The surface that this nanobody covers belongs to an Lrp/AsnC family transcriptional regulator from Euryarchaeota. It takes in the strand at the C-terminal end of the chain shown, parts of the N-terminal strand, a loop and a small patch of helix.

The target sequence, which may be one domain of the protein, is: MIAFILCVVQPGTEEDVIEKISNMKNVIEVHELYGEYDMIVKVNVKELGELDILTSSIRRVPGVQMSSTMIKK

The starting nanobody is: DVQLVESGGGLVQPGGSLRLSCAASGFTFSSYSMGWFRQAPGKEREFIGAIDTSGDDTFYAVSEWGRFTISRDNSKNTLYLQMNSLRPEDTAVYYCAAVRRGISTDSSEYDYWGQGTLVTVSS

Predicted structure:
Amino acid sequence: MIAFILCVVQPGTEEDVIEKISNMKNVIEVHELYGEYDMIVKVNVKELGELDILTSSIRRVPGVQMSSTMIKK
Amino acid sequence: DVQLVESGGGLVQPGGSLRLSCAASGFTFSSYSMGWFRQAPGKEREFIGAIDTSGDDTFYAVSEWGRFTISRDNSKNTLYLQMNSLRPEDTAVYYCAAVRRGISTDSSEYDYWGQGTLVTVSS
Repeated sequence: MIAFILCVVQPGTEEDVIEKISNMKNVIEVHELYGEYDMIVKVNVKELGELDILTSSIRRVPGVQMSSTMIKK
Repeated sequence: DVQLVESGGGLVQPGGSLRLSCAASGFTFSSYSMGWFRQAPGKEREFIGAIDTSGDDTFYAVSEWGRFTISRDNSKNTLYLQMNSLRPEDTAVYYCAAVRRGISTDSSEYDYWGQGTLVTVSS
């Protein structure tokens, strides 16, 4: 199951946030964006329970202000 | 000249199914990604899902996972939303939207909007 987690990140924390998220289990890619979201995280999880755990872990990273998730099909 | 026109809304019983259509005109439909949003009374507009320009990739909100299917037919300039296992909580006005820059869950990123079609799920 491929999903994308869009994040709003506090200015000045981007480098630290990228490092922490990139080291998480099931995170495939982390990219900076321009626009309403600052970052997009591509993940591969087995099921919705793992997605919920991973999303919660990302939201706890210092500097992550908001997230929104969509599942690729 | 751009128009998006939703249709297929109506009254349906819980557990029922509906298929919504969105007819596009006035722009190159195949160059735009398309999204479906809904707005229930007293709530903010909510992302349901989206589909890329070719229709190869579809994306869904976590809350709608497994019940809804988005498709498009670029030869007919039409976007579809198949809704199954409908619940009273699905009662809302359903909107299609077009975006050039890329698919987003944020409604403010979308360039063109339809006027909406009402779906009522009630016994």

Residues are numbered sequentially along each chain, not by an antibody scheme. All structures here are computed, and every effect on binding is an estimate that no experiment has checked. Each candidate is made from, and compared with, the best design so far, called the working design.

What happens when p.Phe59Asp puts an acid in place of an aromatic ring in the binder's CDR2? Predicted affinity is far lower. Phe59 lies against target Phe4, Met70 and Lys72, whereas the aspartate candidate cannot be placed reliably on the target. A short, charged side chain probably makes a poor cover for this largely nonpolar patch.

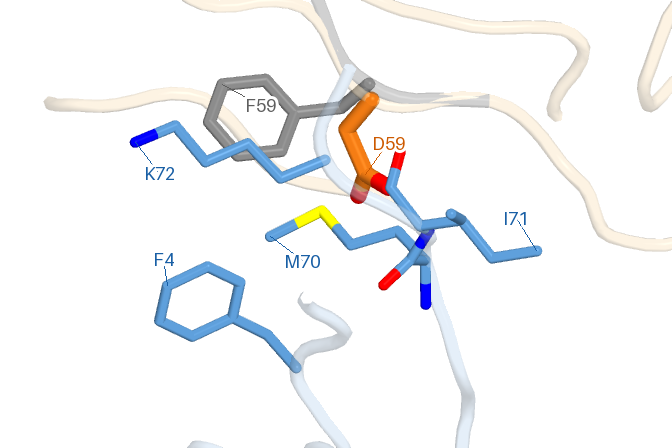
The p.Phe59Asp candidate is laid onto the earlier design's pose, with the old side chain gray, the new one orange and target Phe4, Met70, Ile71 and Lys72 blue. Only one of the repeated predictions is pictured each time, with dashes for its possible hydrogen bonds; the text follows the consensus of the predictions, so the two can differ.

How does p.Ser104Met, a longer and more hydrophobic side chain in CDR3, fare? The predicted effect is negative. Ser104 only grazes target Tyr37, and with methionine the binding arrangement becomes uncertain. So faint an original contact does not explain the loss.

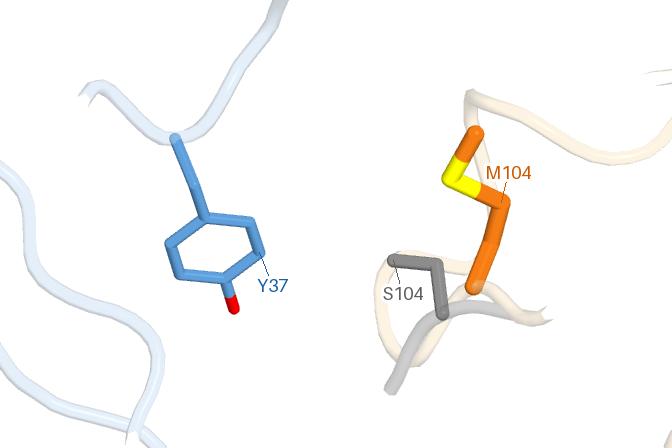
The edit p.Ser104Met is shown beside target Tyr37.

Can a flexible nonpolar chain stand in for the CDR2 ring, as in p.Phe59Met? This candidate is predicted to bind much more weakly. The phenylalanine's contacts with target Phe4, Met70 and Lys72 give way to a complex with no dependable geometry. Since both methionine and aspartate fall short, the patch seems to need a broad, flat ring as well as nonpolar character.

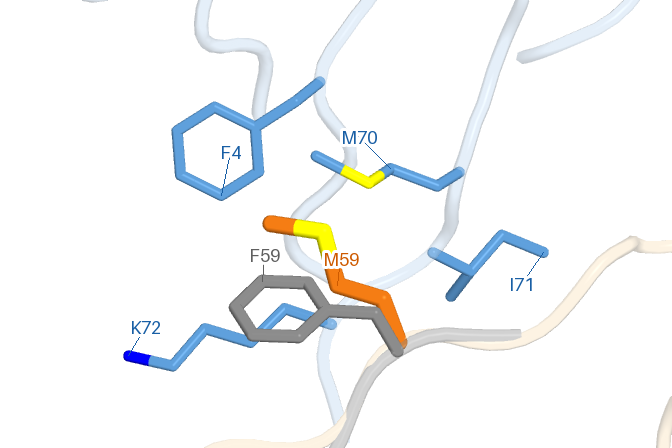
The p.Phe59Met candidate is superimposed on the earlier design's pose, near target Phe4, Met70, Ile71 and Lys72.

What does p.Thr58Asn do, exchanging one small polar residue for another in CDR2? The modelled interface deteriorates. Thr58 makes a backbone-to-backbone hydrogen bond with target Lys73, and the asparagine candidate has no well-defined placement. Either residue can offer that backbone bond, so the difference may lie in local conformation: asparagine is less inclined than threonine to form an extended strand.

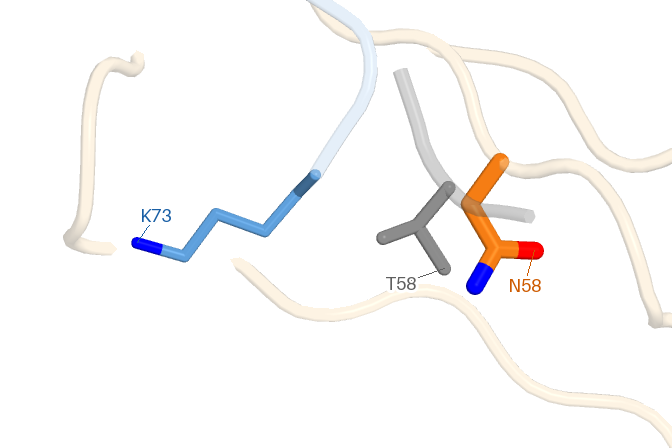
The edit p.Thr58Asn appears with target Lys73.

And an aromatic ring at the same position, p.Thr58Phe? It is predicted to be severely damaging. No trustworthy complex emerges, leaving the fate of the backbone bond to target Lys73 unknown. Phenylalanine is comfortable in strands, so its bulk or hydrophobicity is the likelier problem.

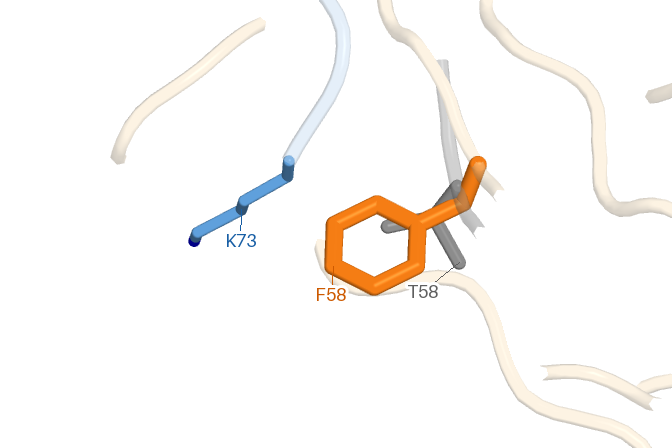
The p.Thr58Phe candidate is overlaid on the earlier design's pose, next to target Lys73.

How does CDR3 respond to the branched side chain of p.Ser104Leu? Predicted affinity is lower. Serine's light brush with target Tyr37 again gives way to an unsettled complex. Taken with the methionine result, this suggests that the loop prefers a small or polar residue here, perhaps for the sake of its own shape.

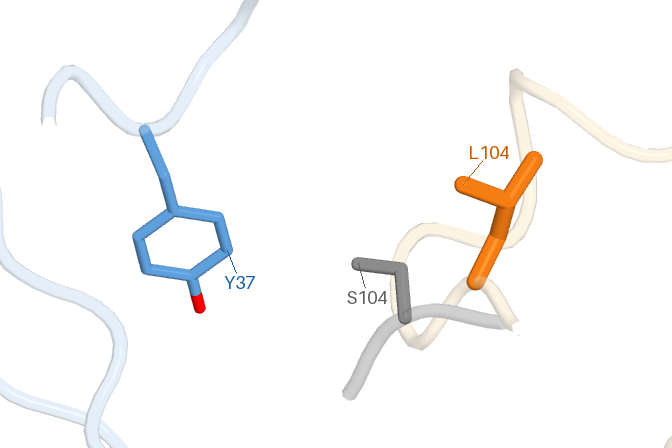
The edit p.Ser104Leu is drawn with target Tyr37.

What about p.Thr58Gln, which gives CDR2 an amide one carbon longer than asparagine? The candidate is predicted to bind more tightly and becomes the working design. Gln58 makes the same backbone hydrogen bond to target Lys73 as threonine, so its contacts do not account for the gain. One reading that fits all the variants here is that glutamine suits an extended backbone better than asparagine while being more slender and polar than phenylalanine.

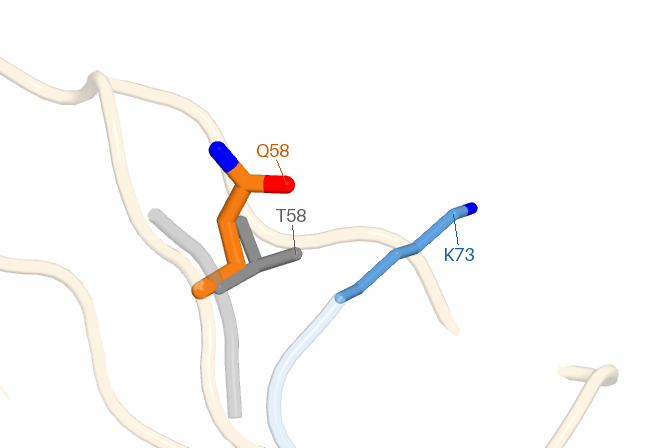
The edit p.Thr58Gln is shown alongside target Lys73.

Does p.Ser108Phe, a large ring in CDR3, make a difference? It is predicted to be tolerated, with essentially no change, and is not carried forward. Serine and phenylalanine both make only glancing contact with target Glu36. The added bulk apparently finds nothing to grip and nothing to collide with.

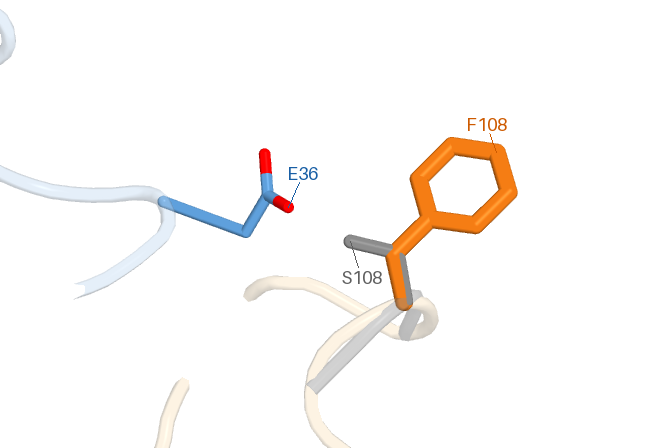
The edit p.Ser108Phe is seen near target Glu36.

What follows when p.Asp57Trp trades a CDR2 acid for the largest aromatic side chain? The predicted effect is strongly negative. Asp57 rests against target Lys72 and forms a salt bridge with it, while the tryptophan candidate finds no convincing position. Tryptophan cannot supply the negative charge, and its size may add to the cost.

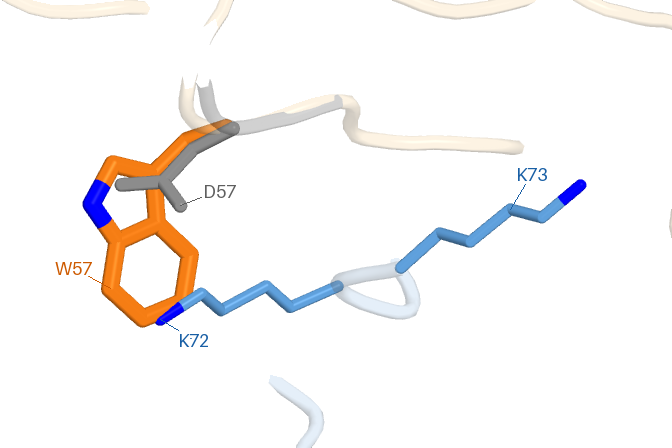
The p.Asp57Trp candidate is placed on the earlier design's pose, with target Lys72 and Lys73.

How does p.Gly102Arg fare, adding a long, basic side chain where CDR3 has none? The modelled interface improves, and the edit joins Gln58 in the working design. Glycine has no consistent contact with the target, but Arg102 lies against target Leu33 and hydrogen-bonds to the backbone of Tyr34. Arginine can serve both purposes, having a hydrocarbon stem and a tip rich in hydrogen-bond donors. These gains seem to outweigh the loss of a hydrogen bond between binder Glu109 and the backbone of target Glu36.

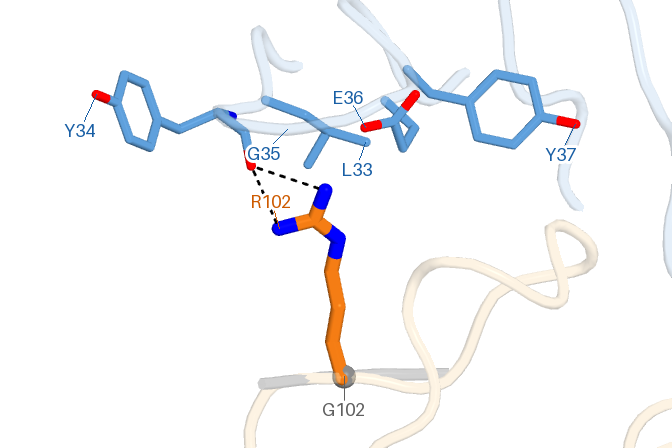
The edit p.Gly102Arg is shown with target Leu33, Tyr34, Gly35, Glu36 and Tyr37.

What is the effect of p.Thr105Ala, which shortens a CDR3 side chain to a methyl group? Predicted affinity is much lower. Thr105 touches target Leu6 and Met70 and hydrogen-bonds to Tyr37 and Ser68. Alanine keeps only the Met70 contact, and binder Glu109 also loses its packing against target Glu36. Threonine's pairing of a methyl and a hydroxyl appears well matched to this partly nonpolar, partly polar spot.

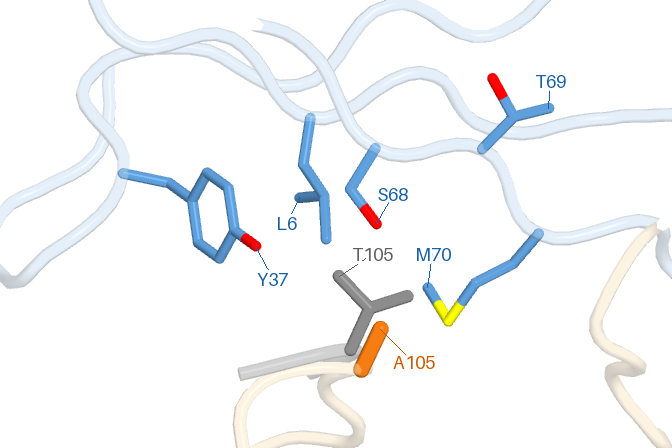
The edit p.Thr105Ala appears among target Leu6, Tyr37, Ser68, Thr69 and Met70.

Does it matter if p.Ile103Leu swaps a CDR3 residue for its isomer? The modelled interface deteriorates sharply. Ile103 sits against target Met70, but with leucine the nanobody has no clear docking position. Size and hydrophobicity hardly change, which points to side-chain shape, acting either on the contact or on the loop itself.

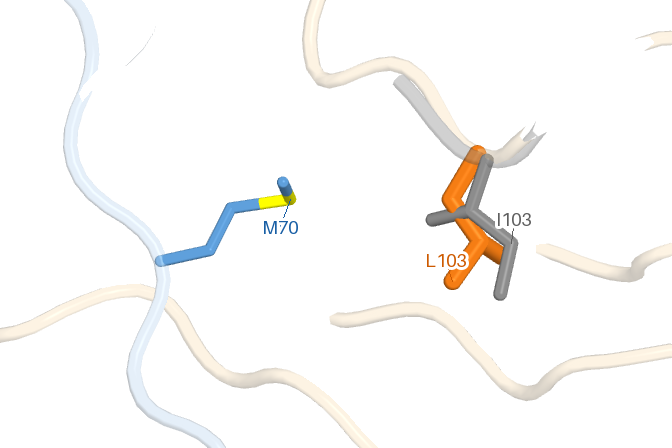
The edit p.Ile103Leu is drawn beside target Met70.

How does a polar ring in CDR2, p.Asp57His, compare? The candidate is predicted to bind far more weakly. Aspartate's salt bridge to target Lys72 is unavailable to a mostly neutral histidine, and the resulting complex is uncertain. With two rings of different size and polarity both faring badly, the missing negative charge is a plausible common cause.

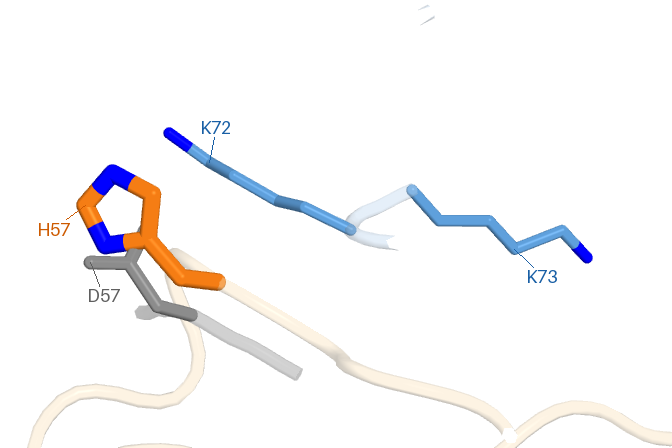
The edit p.Asp57His is shown with target Lys72 and Lys73.

What does a charge reversal in CDR3, p.Glu109Lys, bring? It is predicted to be highly damaging. Glu109 presses against target Glu36, whereas lysine merely skims Tyr34, Gly35 and Glu36. Two hydrogen bonds also disappear, from binder Arg102 to the target's Tyr34 backbone and from binder Thr105 to target Tyr37. A lysine near an acid looks attractive on paper, yet here it seems to unsettle the wider loop.

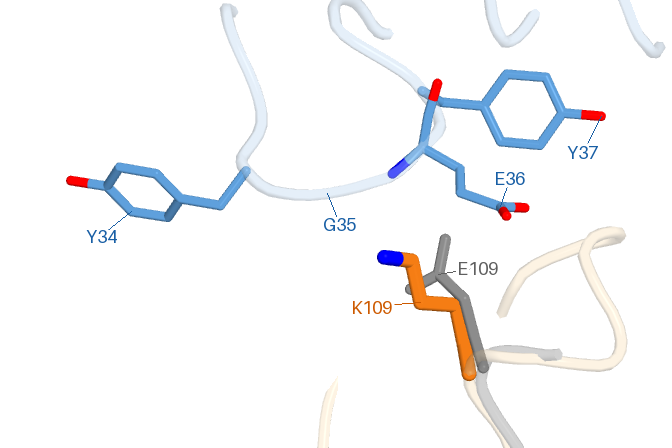
The edit p.Glu109Lys is seen with target Tyr34, Gly35, Glu36 and Tyr37.

What if p.Ile103Val keeps isoleucine's branching in CDR3 with one carbon fewer? Predicted affinity is far lower. Valine still meets target Met70, but binder Arg102 loses its hydrogen bond to the backbone of target Tyr34. Together with the leucine result, this suggests that both the length and the branch point of isoleucine help to position the loop.

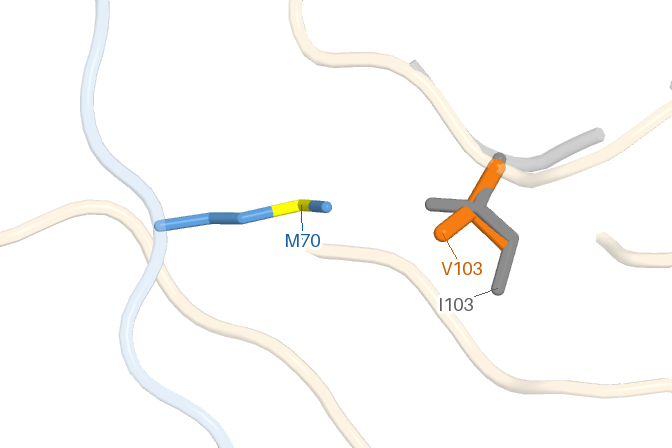
The edit p.Ile103Val appears next to target Met70.

How does p.Asp106Ser fare, replacing a CDR3 carboxylate with a hydroxyl? It is predicted to be advantageous, and the working design now carries it along with Gln58 and Arg102. Asp106 contacts target Glu36 and Tyr37, bringing two negative charges close together. Serine keeps both contacts without the charge, while binder Ser108 gains a hydrogen bond to Glu36 and binder Glu109 regains one to its backbone. Relief of the repulsion probably lets the loop settle around the target's acid.

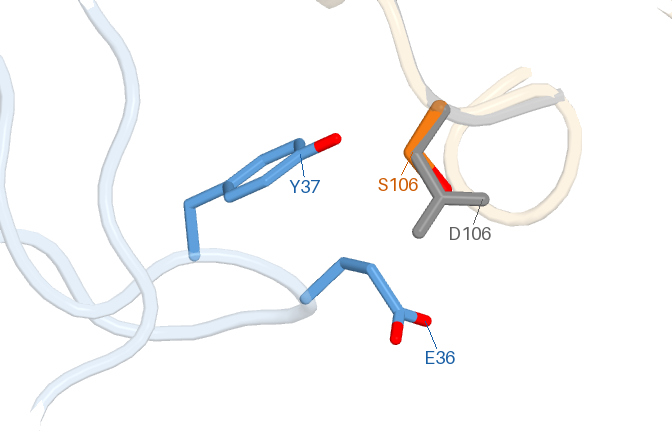
The edit p.Asp106Ser is shown beside target Glu36 and Tyr37.

What comes of adding a hydroxyl to the CDR2 ring with p.Phe59Tyr? Predicted affinity is about the same, and the working design keeps phenylalanine. Tyrosine covers the same target residues, Phe4, Met70 and Lys72. Set against aspartate and methionine, this supports the idea that the aromatic ring is what counts.

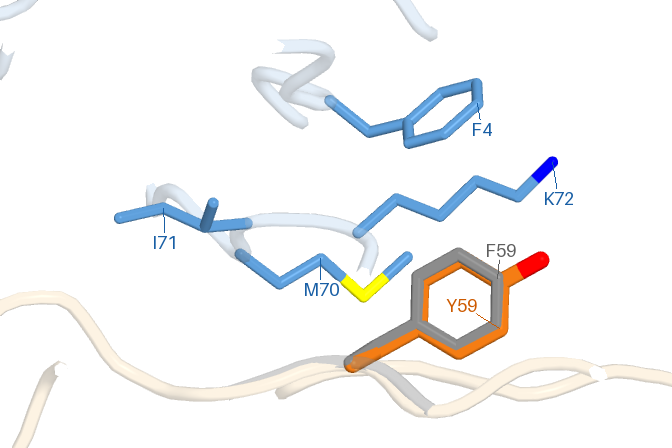
The edit p.Phe59Tyr is drawn with target Phe4, Met70, Ile71 and Lys72.

Does p.Glu109Lys behave differently now that CDR3 carries Ser106? The predicted effect is again strongly negative. Lysine stays against target Glu36 but lacks glutamate's hydrogen bond to its backbone. Binder Ser106 exchanges its packing against Glu36 for a hydrogen bond, and binder Arg102 again loses its bond to the target's Tyr34 backbone. That repeated loss suggests that Glu109 helps to organize CDR3, possibly by balancing the loop's positive charges.

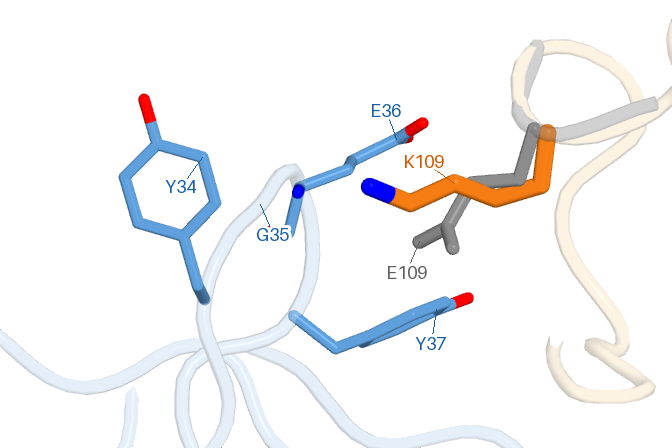
The edit p.Glu109Lys is shown near target Tyr34, Gly35, Glu36 and Tyr37.

The best design overall combines p.Thr58Gln, p.Gly102Arg and p.Asp106Ser. It is predicted to bind far more tightly than the starting nanobody, and its interface is modelled with confidence.

Its sequence is: DVQLVESGGGLVQPGGSLRLSCAASGFTFSSYSMGWFRQAPGKEREFIGAIDTSGDDQFYAVSEWGRFTISRDNSKNTLYLQMNSLRPEDTAVYYCAAVRRRISTSSSEYDYWGQGTLVTVSS

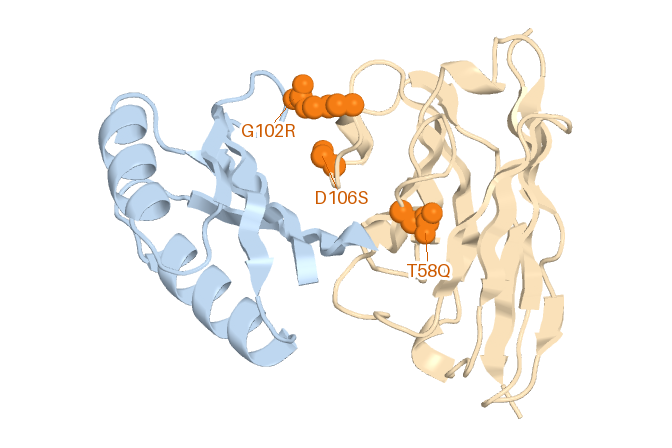
The whole final complex is shown with the target pale blue, the binder pale orange and the side chains that differ from the start as orange spheres.

Along the target's C-terminal strand, the predictions favor a binder with an acid at position 57 to pair with Lys72, glutamine at 58, and phenylalanine or tyrosine at 59 over target Phe4 and Met70. Binder Gln58 and Tyr60 make backbone hydrogen bonds to this strand. Framework residues Phe47, Val62 and Trp65 extend the nonpolar contact, although no edit tests them or Tyr60.

In CDR3, the predictions favor arginine at 102 to reach target Leu33 and Tyr34, isoleucine at 103 against Met70, and threonine at 105 for both packing and hydrogen bonds. Around target Glu36, they prefer a neutral serine at binder position 106 and glutamate at 109, while 108 accepts phenylalanine without benefit in the one setting tried. They argue against larger hydrophobic residues at 104, asparagine or phenylalanine at 58, rings at 57, loss of the ring at 59, alanine at 105, lysine at 109 and even close relatives of isoleucine at 103. Charge is best judged one position at a time: beside the same target glutamate, the modelled interface benefits from dropping one acid and keeping another.